Fitting a nanobody to a DRTGG domain

The surface this nanobody covers, on a DRTGG domain-containing protein from Bacillota, combines a greasy helical patch of methionine, leucine and alanine with loops and a charged stretch near the chain's end. All structures and binding effects here are computed, not measured.

Target sequence: MKIKEIKEILNAEILTGEEYLDREVKYAFSSDLMSDILACVNSETILLTGLNNPQIMKAAEMVDLSAIVFVRGKRPASTIIEIAKKKNFVIMFTEETMYTASGKLYKENLEGLTIKKEVGNQ

Starting binder: EVQLLESGGGEVQPGGSLRLSCAASGFIFSSEIMHWYRQAPGKQREWVSTIGIKGSTLYAESVKGRFTISRDNAKNTLYLQMSSLRAEDTAVYYCARRDREIPGALVWGQGTLVTVKP

This is the structural model for those sequences.
């Protein structure tokens, strides 16, 4: 799925990275937990988050995210936008809640990531 | 074969320090994001810290300012320097990397026990 299709599905505003809307993602992941993002997310994933913390850009760089969608109409801080611009990242935001945004992308057949929990001893 | 072997655990007094090591083999260590996790008795495993390929670091709020993650790519070794230790830091500490075959999964070491005396 191309990022431009995700923009249309979510009625999202592009904050930076408009020149990269033809990039493709295979997965969506919705989380406000830094640990889940760092463990699970890869370069083929779009992140949906309400986490408005400058450390999100460190995490995004570490896992080489393609794009971030900020949910609930919460505009990310200008420091997040500035870092993303320098790193050629796509940042969008939507008025949709995390559940509704995730549901709209799932209905369009964008796969989620599965966190595999261990059972028994390692 | 991928292997992660933690060491450096032991008993320590509150306010003390320990340094954990994780020896890595069977993969290109310098190309992997590396994590520390811990599991206290009767609790779920929780994230502690992450270090990126380029050396950027992130910490859980509970350890920020007390723990320092580092890596030595020449020695294929991950480190966790722990200071100002508290009773709630008592846990088995694990190093981990992302599973390259199963999205959303981690590959774990066997763990090393850290005990902070009451």
């Amino acid at each position: 799925m191309k990022i431009k299709e995700i923009k249309e599905i979510l009625n999202a505003e592009i904050l930076t990275g408009e020149e990269y809307l033809d990039r493709e993602v295979k997965y969506a992941f919705s989380s406000d937990l830094m640990s889940d993002i760092l463990a699970c997310v890869n370069s083929e994933t779009i992140l949906l988050t309400g986490l408005n913390n400058p450390q999100i850009m460190k995490a995004a760089e570490m896992v080489d995210l393609s794009a971030i969608v900020f949910v609930r109409g919460k505009r990310p801080a200008s420091t997040i936008i500035e870092i993303a611009k320098k790193k050629n990242f796509v940042i969008m935001f939507t008025e949709e809640t995390m559940y509704t945004a995730s549901g709209k992308l799932y209905k369009e057949n964008l796969e989620g990531l599965t966190i595999k929990k261990e059972v028994g001893n390692q | 074969e991928v292997q992660l072997l933690e060491s450096g655990g032991g008993e320590v007094q509150p306010g003390g320090s320990l340094r954990l090591s994780c020896a890595a083999s069977g993969f290109i260590f310098s190309s992997e994001i590396m994590h520390w996790y811990r599991q206290a008795p009767g609790k779920q495993r929780e994230w502690v810290s992450t270090i990126g390929i380029k050396g950027s670091t992130l910490y859980a709020e509970s350890v920020k300012g007390r723990f320092t993650i580092s890596r030595d790519n020449a020695k294929n070794t991950l480190y966790l320097q722990m200071s100002s230790l508290r009773a709630e830091d008592t846990a088995v500490y694990y190093c981990a990397r992302r599973d390259r075959e199963i999205p959303g999964a981690l590959v774990w070491g066997q763990g090393t026990l850290v005990t902070v005396k009451p």

Numbering is sequential along each chain, with no antibody scheme. Every edit is to the binder, and each mutant is built on and compared with the template, the best design so far.

1. Problem: Binder R98 in CDR3 rests on target A39 and hydrogen-bonds to V41's backbone, while binder P103 only grazes the target. Should we expect R98K+P103I to boost binding? Solution: No, expect little change, so the template stays. Lysine keeps the V41 bond but loses A39, and isoleucine meets target L113, perhaps an even trade.

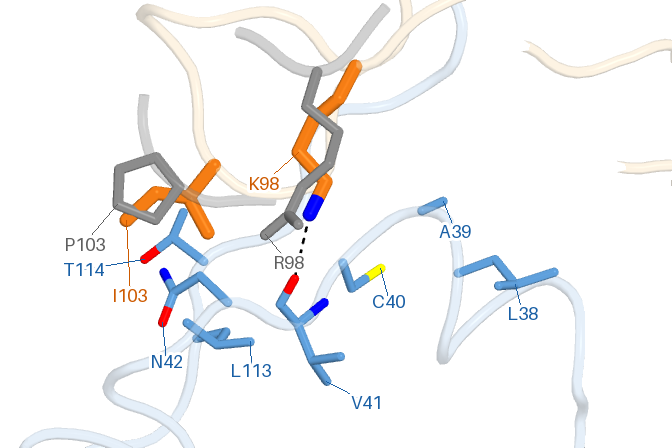
R98K+P103I near target A39, V41 and L113, with old side chains gray, new ones orange and target residues blue. Here and below, any dashes link polar atoms that lie close in one sampled model; some don't hold up in repeat predictions, and the text doesn't count them.

2. Problem: Binder L58 in CDR2 nestles among target M34, L38, Q55, K58, A59 and M62, and G104 in CDR3 skims target C40 and T114 to K116. Does L58H+G104Q strengthen the hold? Solution: No, predicted binding gets far weaker. No reliable pose emerges. Polar histidine may suit the greasy patch poorly, or glutamine may not fit where glycine does.

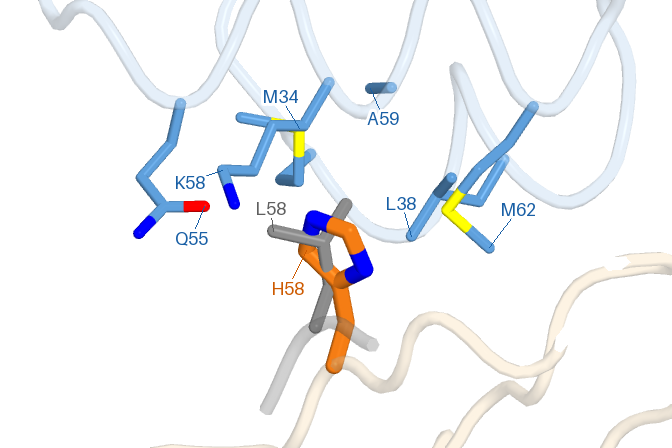
L58H among target M34, L38, Q55, K58, A59 and M62.

3. Problem: Binder T57 in CDR2 brushes target K58 and M62, and A105 in CDR3 brushes target A39. Does T57W+A105R compromise binding? Solution: It doesn't; predicted binding strengthens, and this becomes the template. W57's backbone bonds to target K58, and R105 lies against target K116. Binder P103 and W108 also gain contact with target L113 and K117, respectively, so a broader interface may explain the gain.

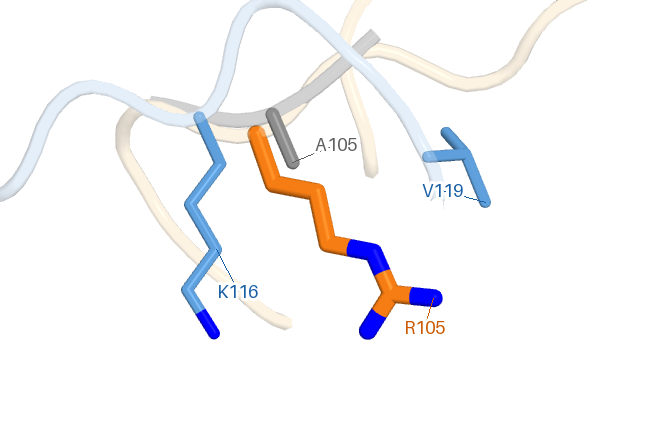
A105R beside target K116 and V119.

4. Problem: In CDR3, I102 has no lasting contact, while L106 touches target A39 and pairs backbones with target K116. Could I102Y+L106N cost some grip? Solution: Yes, the modelled grip loosens. The pose shifts, Y102 finds no steady partner and N106 hardly reaches A39. Binder positions 104 and 106 both lose backbone bonds to K116, a plausible cause.

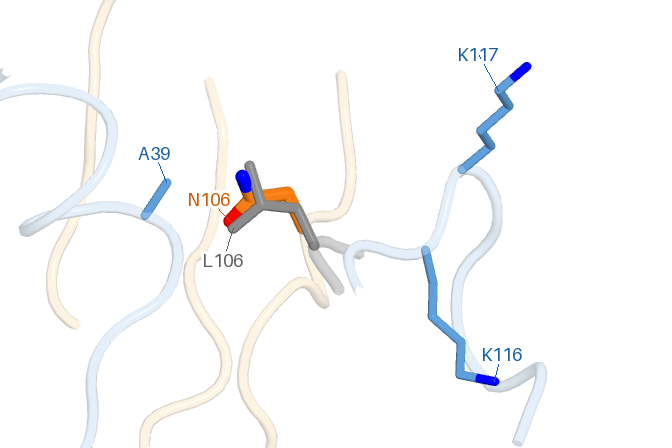
L106N near target A39, K116 and K117.

5. Problem: Binder I28 in CDR1 makes no steady contact, and W57 bonds through its backbone to target K58. Does I28T+W57T bind more tightly than the template? Solution: No, predicted binding is essentially unchanged, and the template stays. Threonine makes the same bond, which needs no particular side chain. This suggests A105R supplies most of mutant 3's gain.

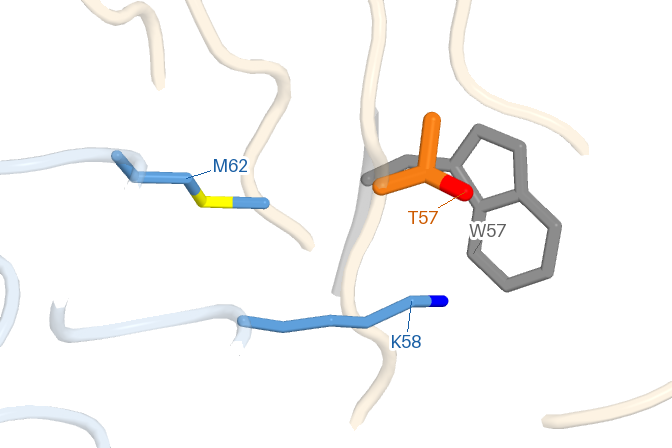
W57T beside target K58 and M62.

6. Problem: Binder P103 leans on target Y27 and L113, and binder G104 pairs backbones with target K116. Does P103L+G104P bind less or more avidly? Solution: Less avidly, by prediction. L103 keeps both contacts, and P104 meets target C40 and N42, but the K116 bond disappears. Proline has no backbone NH and restricts the loop, which may be the cost.

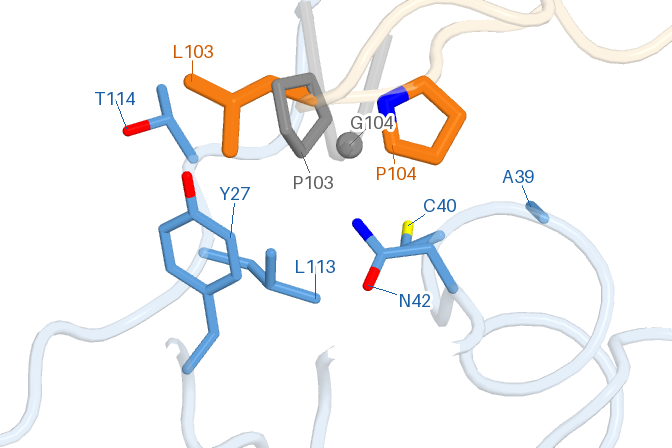
P103L+G104P near target Y27, C40, N42 and L113.

7. Problem: Binder G52 in CDR2 grazes target M62, while binder L106 holds target A39 and K116. Should we expect G52Y+L106M to boost binding? Solution: No, expect a steep decline. The binder cannot be placed with confidence. A tyrosine ring may crowd the helical patch, though methionine could share the blame.

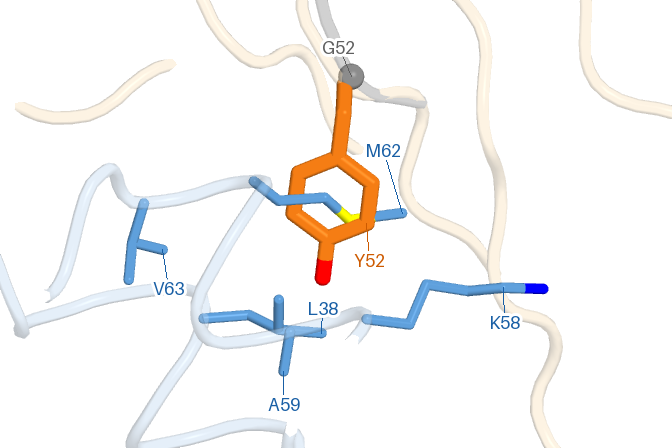
G52Y laid onto the template's pose, near target L38, M62 and V63.

8. Problem: Binder S56 in CDR2 skims target K58 and M62, and binder R98 touches target A39 and V63 and bonds to V41's backbone. Does S56F+R98Q strengthen the hold? Solution: No, computed binding gets much weaker. With no dependable pose, contacts cannot say whether the bulky ring or the shorter, neutral glutamine is responsible.

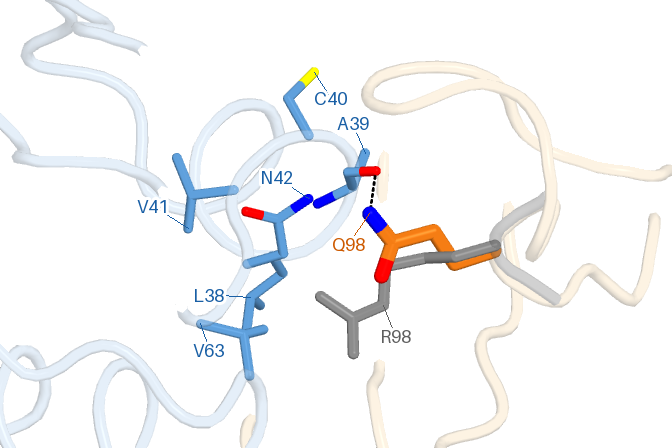
R98Q near target A39, V41 and V63.

9. Problem: Binder R105 lies against target K116, and binder L106 engages target A39 and K116's backbone. Does R105I+L106N compromise binding? Solution: It doesn't; predicted binding improves, and both edits enter the template. In a shifted pose, I105 takes over A39, N106 grazes target E118, and binder R98 adds bonds to the backbone of target L38, A39 and C40. L106N also appears in the weaker mutant 4, so its effect probably depends on its neighbours.

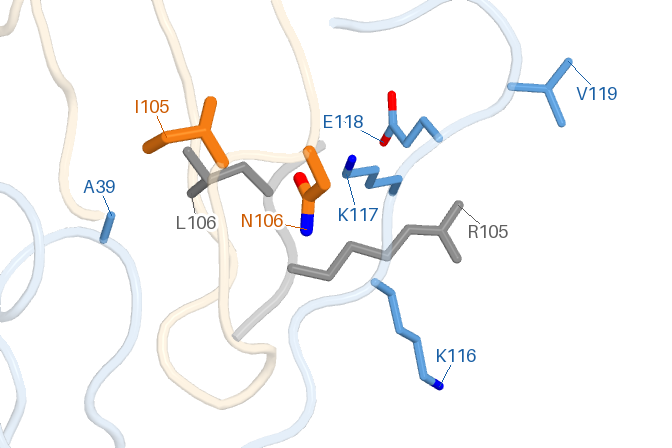
R105I+L106N near target A39 and K116 to V119.

10. Problem: Binder S56 brushes target M62, and binder G104 now pairs backbones with target A39. Could S56K+G104F cost some grip? Solution: Yes, the predicted grip loosens sharply. K56 forms a salt bridge with target E61, and F104 keeps its bond while covering target C40 and L113 to I115. Binder P103 loses C40, but the contacts do not explain so large a drop.

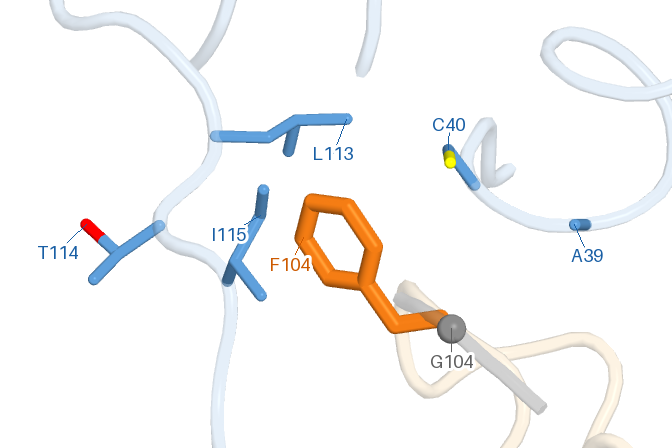
G104F among target A39, C40 and L113 to I115.

11. Problem: Binder R98 bonds along the target backbone from L38 to V41, while binder I102 scarcely reaches target A39. Does R98L+I102Y bind more tightly than the template? Solution: Yes, it is predicted to bind far more tightly and becomes the template. The pose shifts: L98 rests on A39, while Y102 bonds to target C40's backbone and lies against C40, L113, T114 and K116. Binder R100 gives up a salt bridge with target D64 and settles on A39 and C40. Since Y102 finds no partner in mutant 4, the gain probably reflects a joint rearrangement of CDR3.

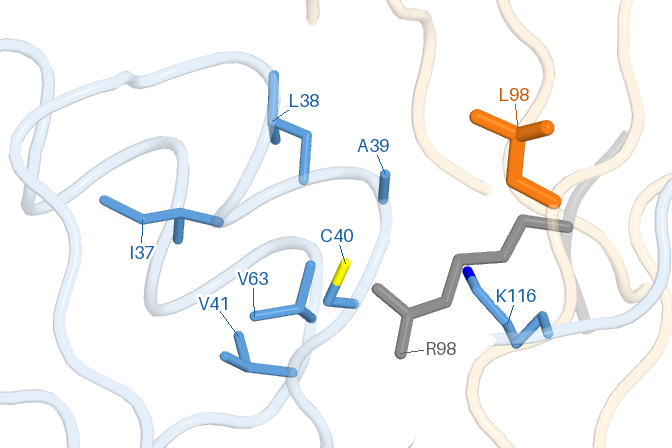
R98L near target L38, A39, C40 and V41.

12. Problem: Binder S56 still grazes target M62, and binder G104 now pairs backbones with target K117. Does S56M+G104K bind less or more avidly? Solution: Far less avidly, as modelled. M56 reaches target K58, E61 and M62, and K104 adds target C40 and L113. However, binder Y102 loses its packing against C40 and target K116, and binder D99 its bond to K116, so lysine may be displacing better contacts.

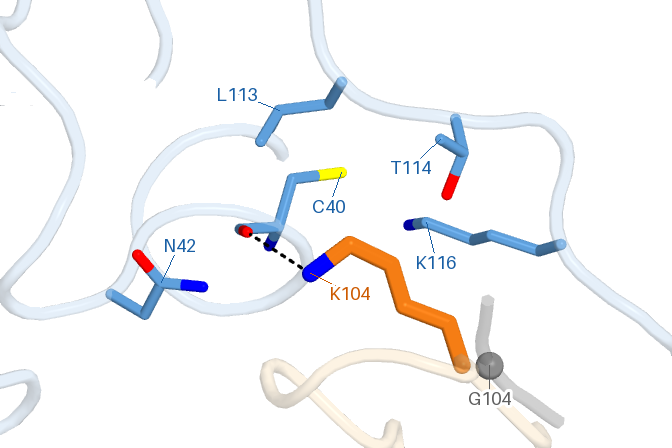
G104K near target C40, L113 and K116.

13. Problem: Binder R100 spans target A39 to N42 and V63, bonding to the V41 and V63 backbones, while binder Y102 covers target C40 and its surroundings. Should we expect R100D+Y102N to boost binding? Solution: No, expect a large decline. No convincing pose remains. Aspartate cannot donate arginine's hydrogen bonds and asparagine lacks tyrosine's broad ring; either loss could matter.

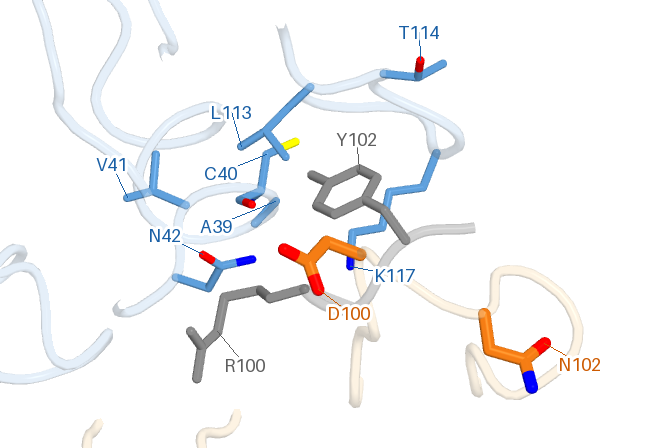
R100D+Y102N near target A39 to N42, L113 and T114.

14. Problem: Binder G104 pairs with target K117's backbone. Binder N106 bonds to target K116 and E118 and pairs backbones with K117 and V119. Does G104A+N106L strengthen the hold? Solution: No, predicted binding gets far weaker. Both new residues merely skim the target, and binder R100 loses target A39 and C40. Leucine serves at 106 in earlier templates, but this pose seems to need the hydrogen-bond network along the strand.

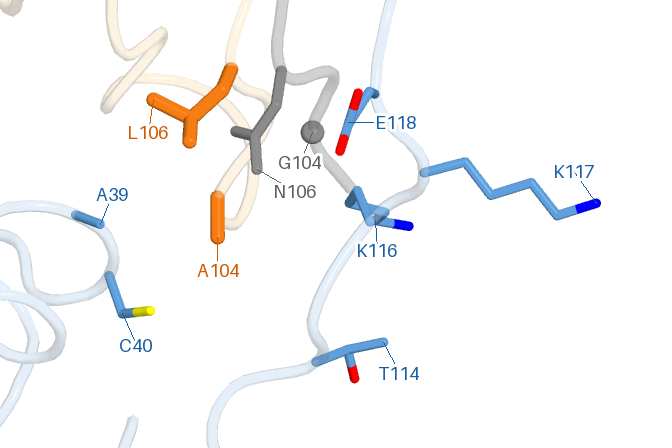
G104A+N106L near target C40 and K116 to E118.

15. Problem: Binder R100 bonds to the backbone of target V41 and V63, and binder I105 now sits against target V119. Does R100E+I105L compromise binding? Solution: Yes, predicted binding is severely compromised. No pose is trustworthy. As in mutant 13, an acid may be unwelcome beside backbone carbonyls, although the milder I105L is not tested alone.

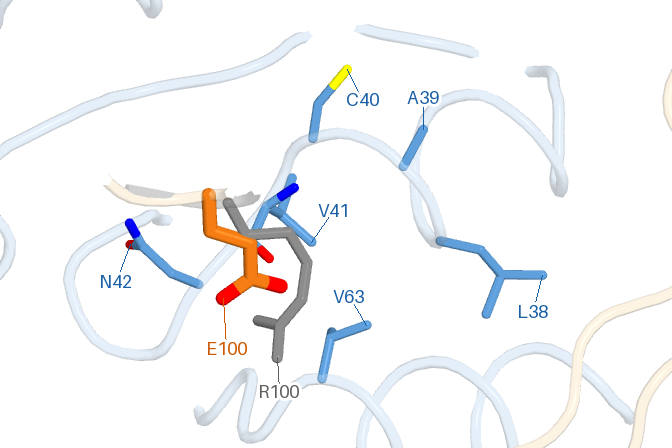
R100E laid onto the template's pose, near target A39, V41 and V63.

16. Problem: Binder L58 sits among target L38, Q55, K58, A59 and M62, and binder Y102 bonds to target C40's backbone. Could L58Y+Y102F cost some grip? Solution: Yes, the computed grip loosens greatly. Y58 keeps those contacts and adds bonds to the Q55 and A59 backbones, while F102 leaves C40 and touches target Y27 and T114. The missing hydroxyl is a likely cause, though bulk at 58 may contribute.

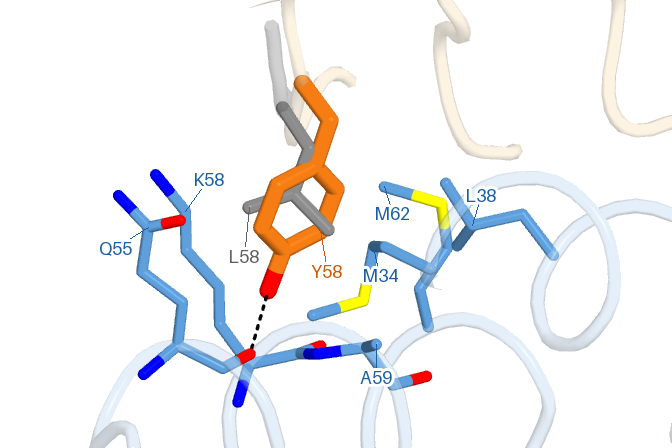
L58Y among target L38, Q55, K58, A59 and M62.

The best design is mutant 11, which carries T57W+R98L+I102Y+A105I+L106N relative to the start. It is predicted to bind far better than the starting binder, with a confidently modelled interface.

Final binder: EVQLLESGGGEVQPGGSLRLSCAASGFIFSSEIMHWYRQAPGKQREWVSTIGIKGSWLYAESVKGRFTISRDNAKNTLYLQMSSLRAEDTAVYYCARLDREYPGINVWGQGTLVTVKP

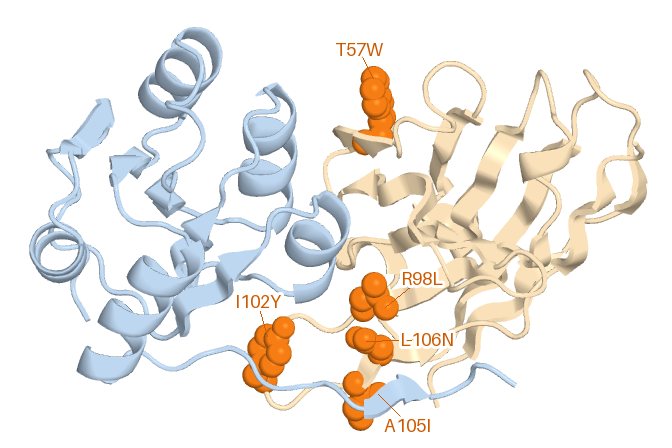
The final complex, with the target pale blue, the binder pale orange and side chains that differ from the start as orange spheres.

On this target, the predictions favor covering the helical patch around L38 and M62 with mostly hydrophobic binder residues: I33, W47 and L58, supported by H35 and T50. In CDR3 they favor leucine at 98 over target A39, arginine at 100 to bond to the target's V41 and V63 backbones, and tyrosine at 102 to combine ring packing with a bond to target C40. Binder G104, N106 and W108 pair with the target's K117 to V119 strand, while I105 supplies a nonpolar contact.

The predictions disfavor acids at binder position 100, any tested replacement of G104, rings at 52 or 58, larger residues at 56, and giving up Y102 or N106 in the final pose. Each warning comes from paired edits, so individual blame is uncertain. Added contacts alone are a poor guide, since several mutants gain them and still lose predicted affinity.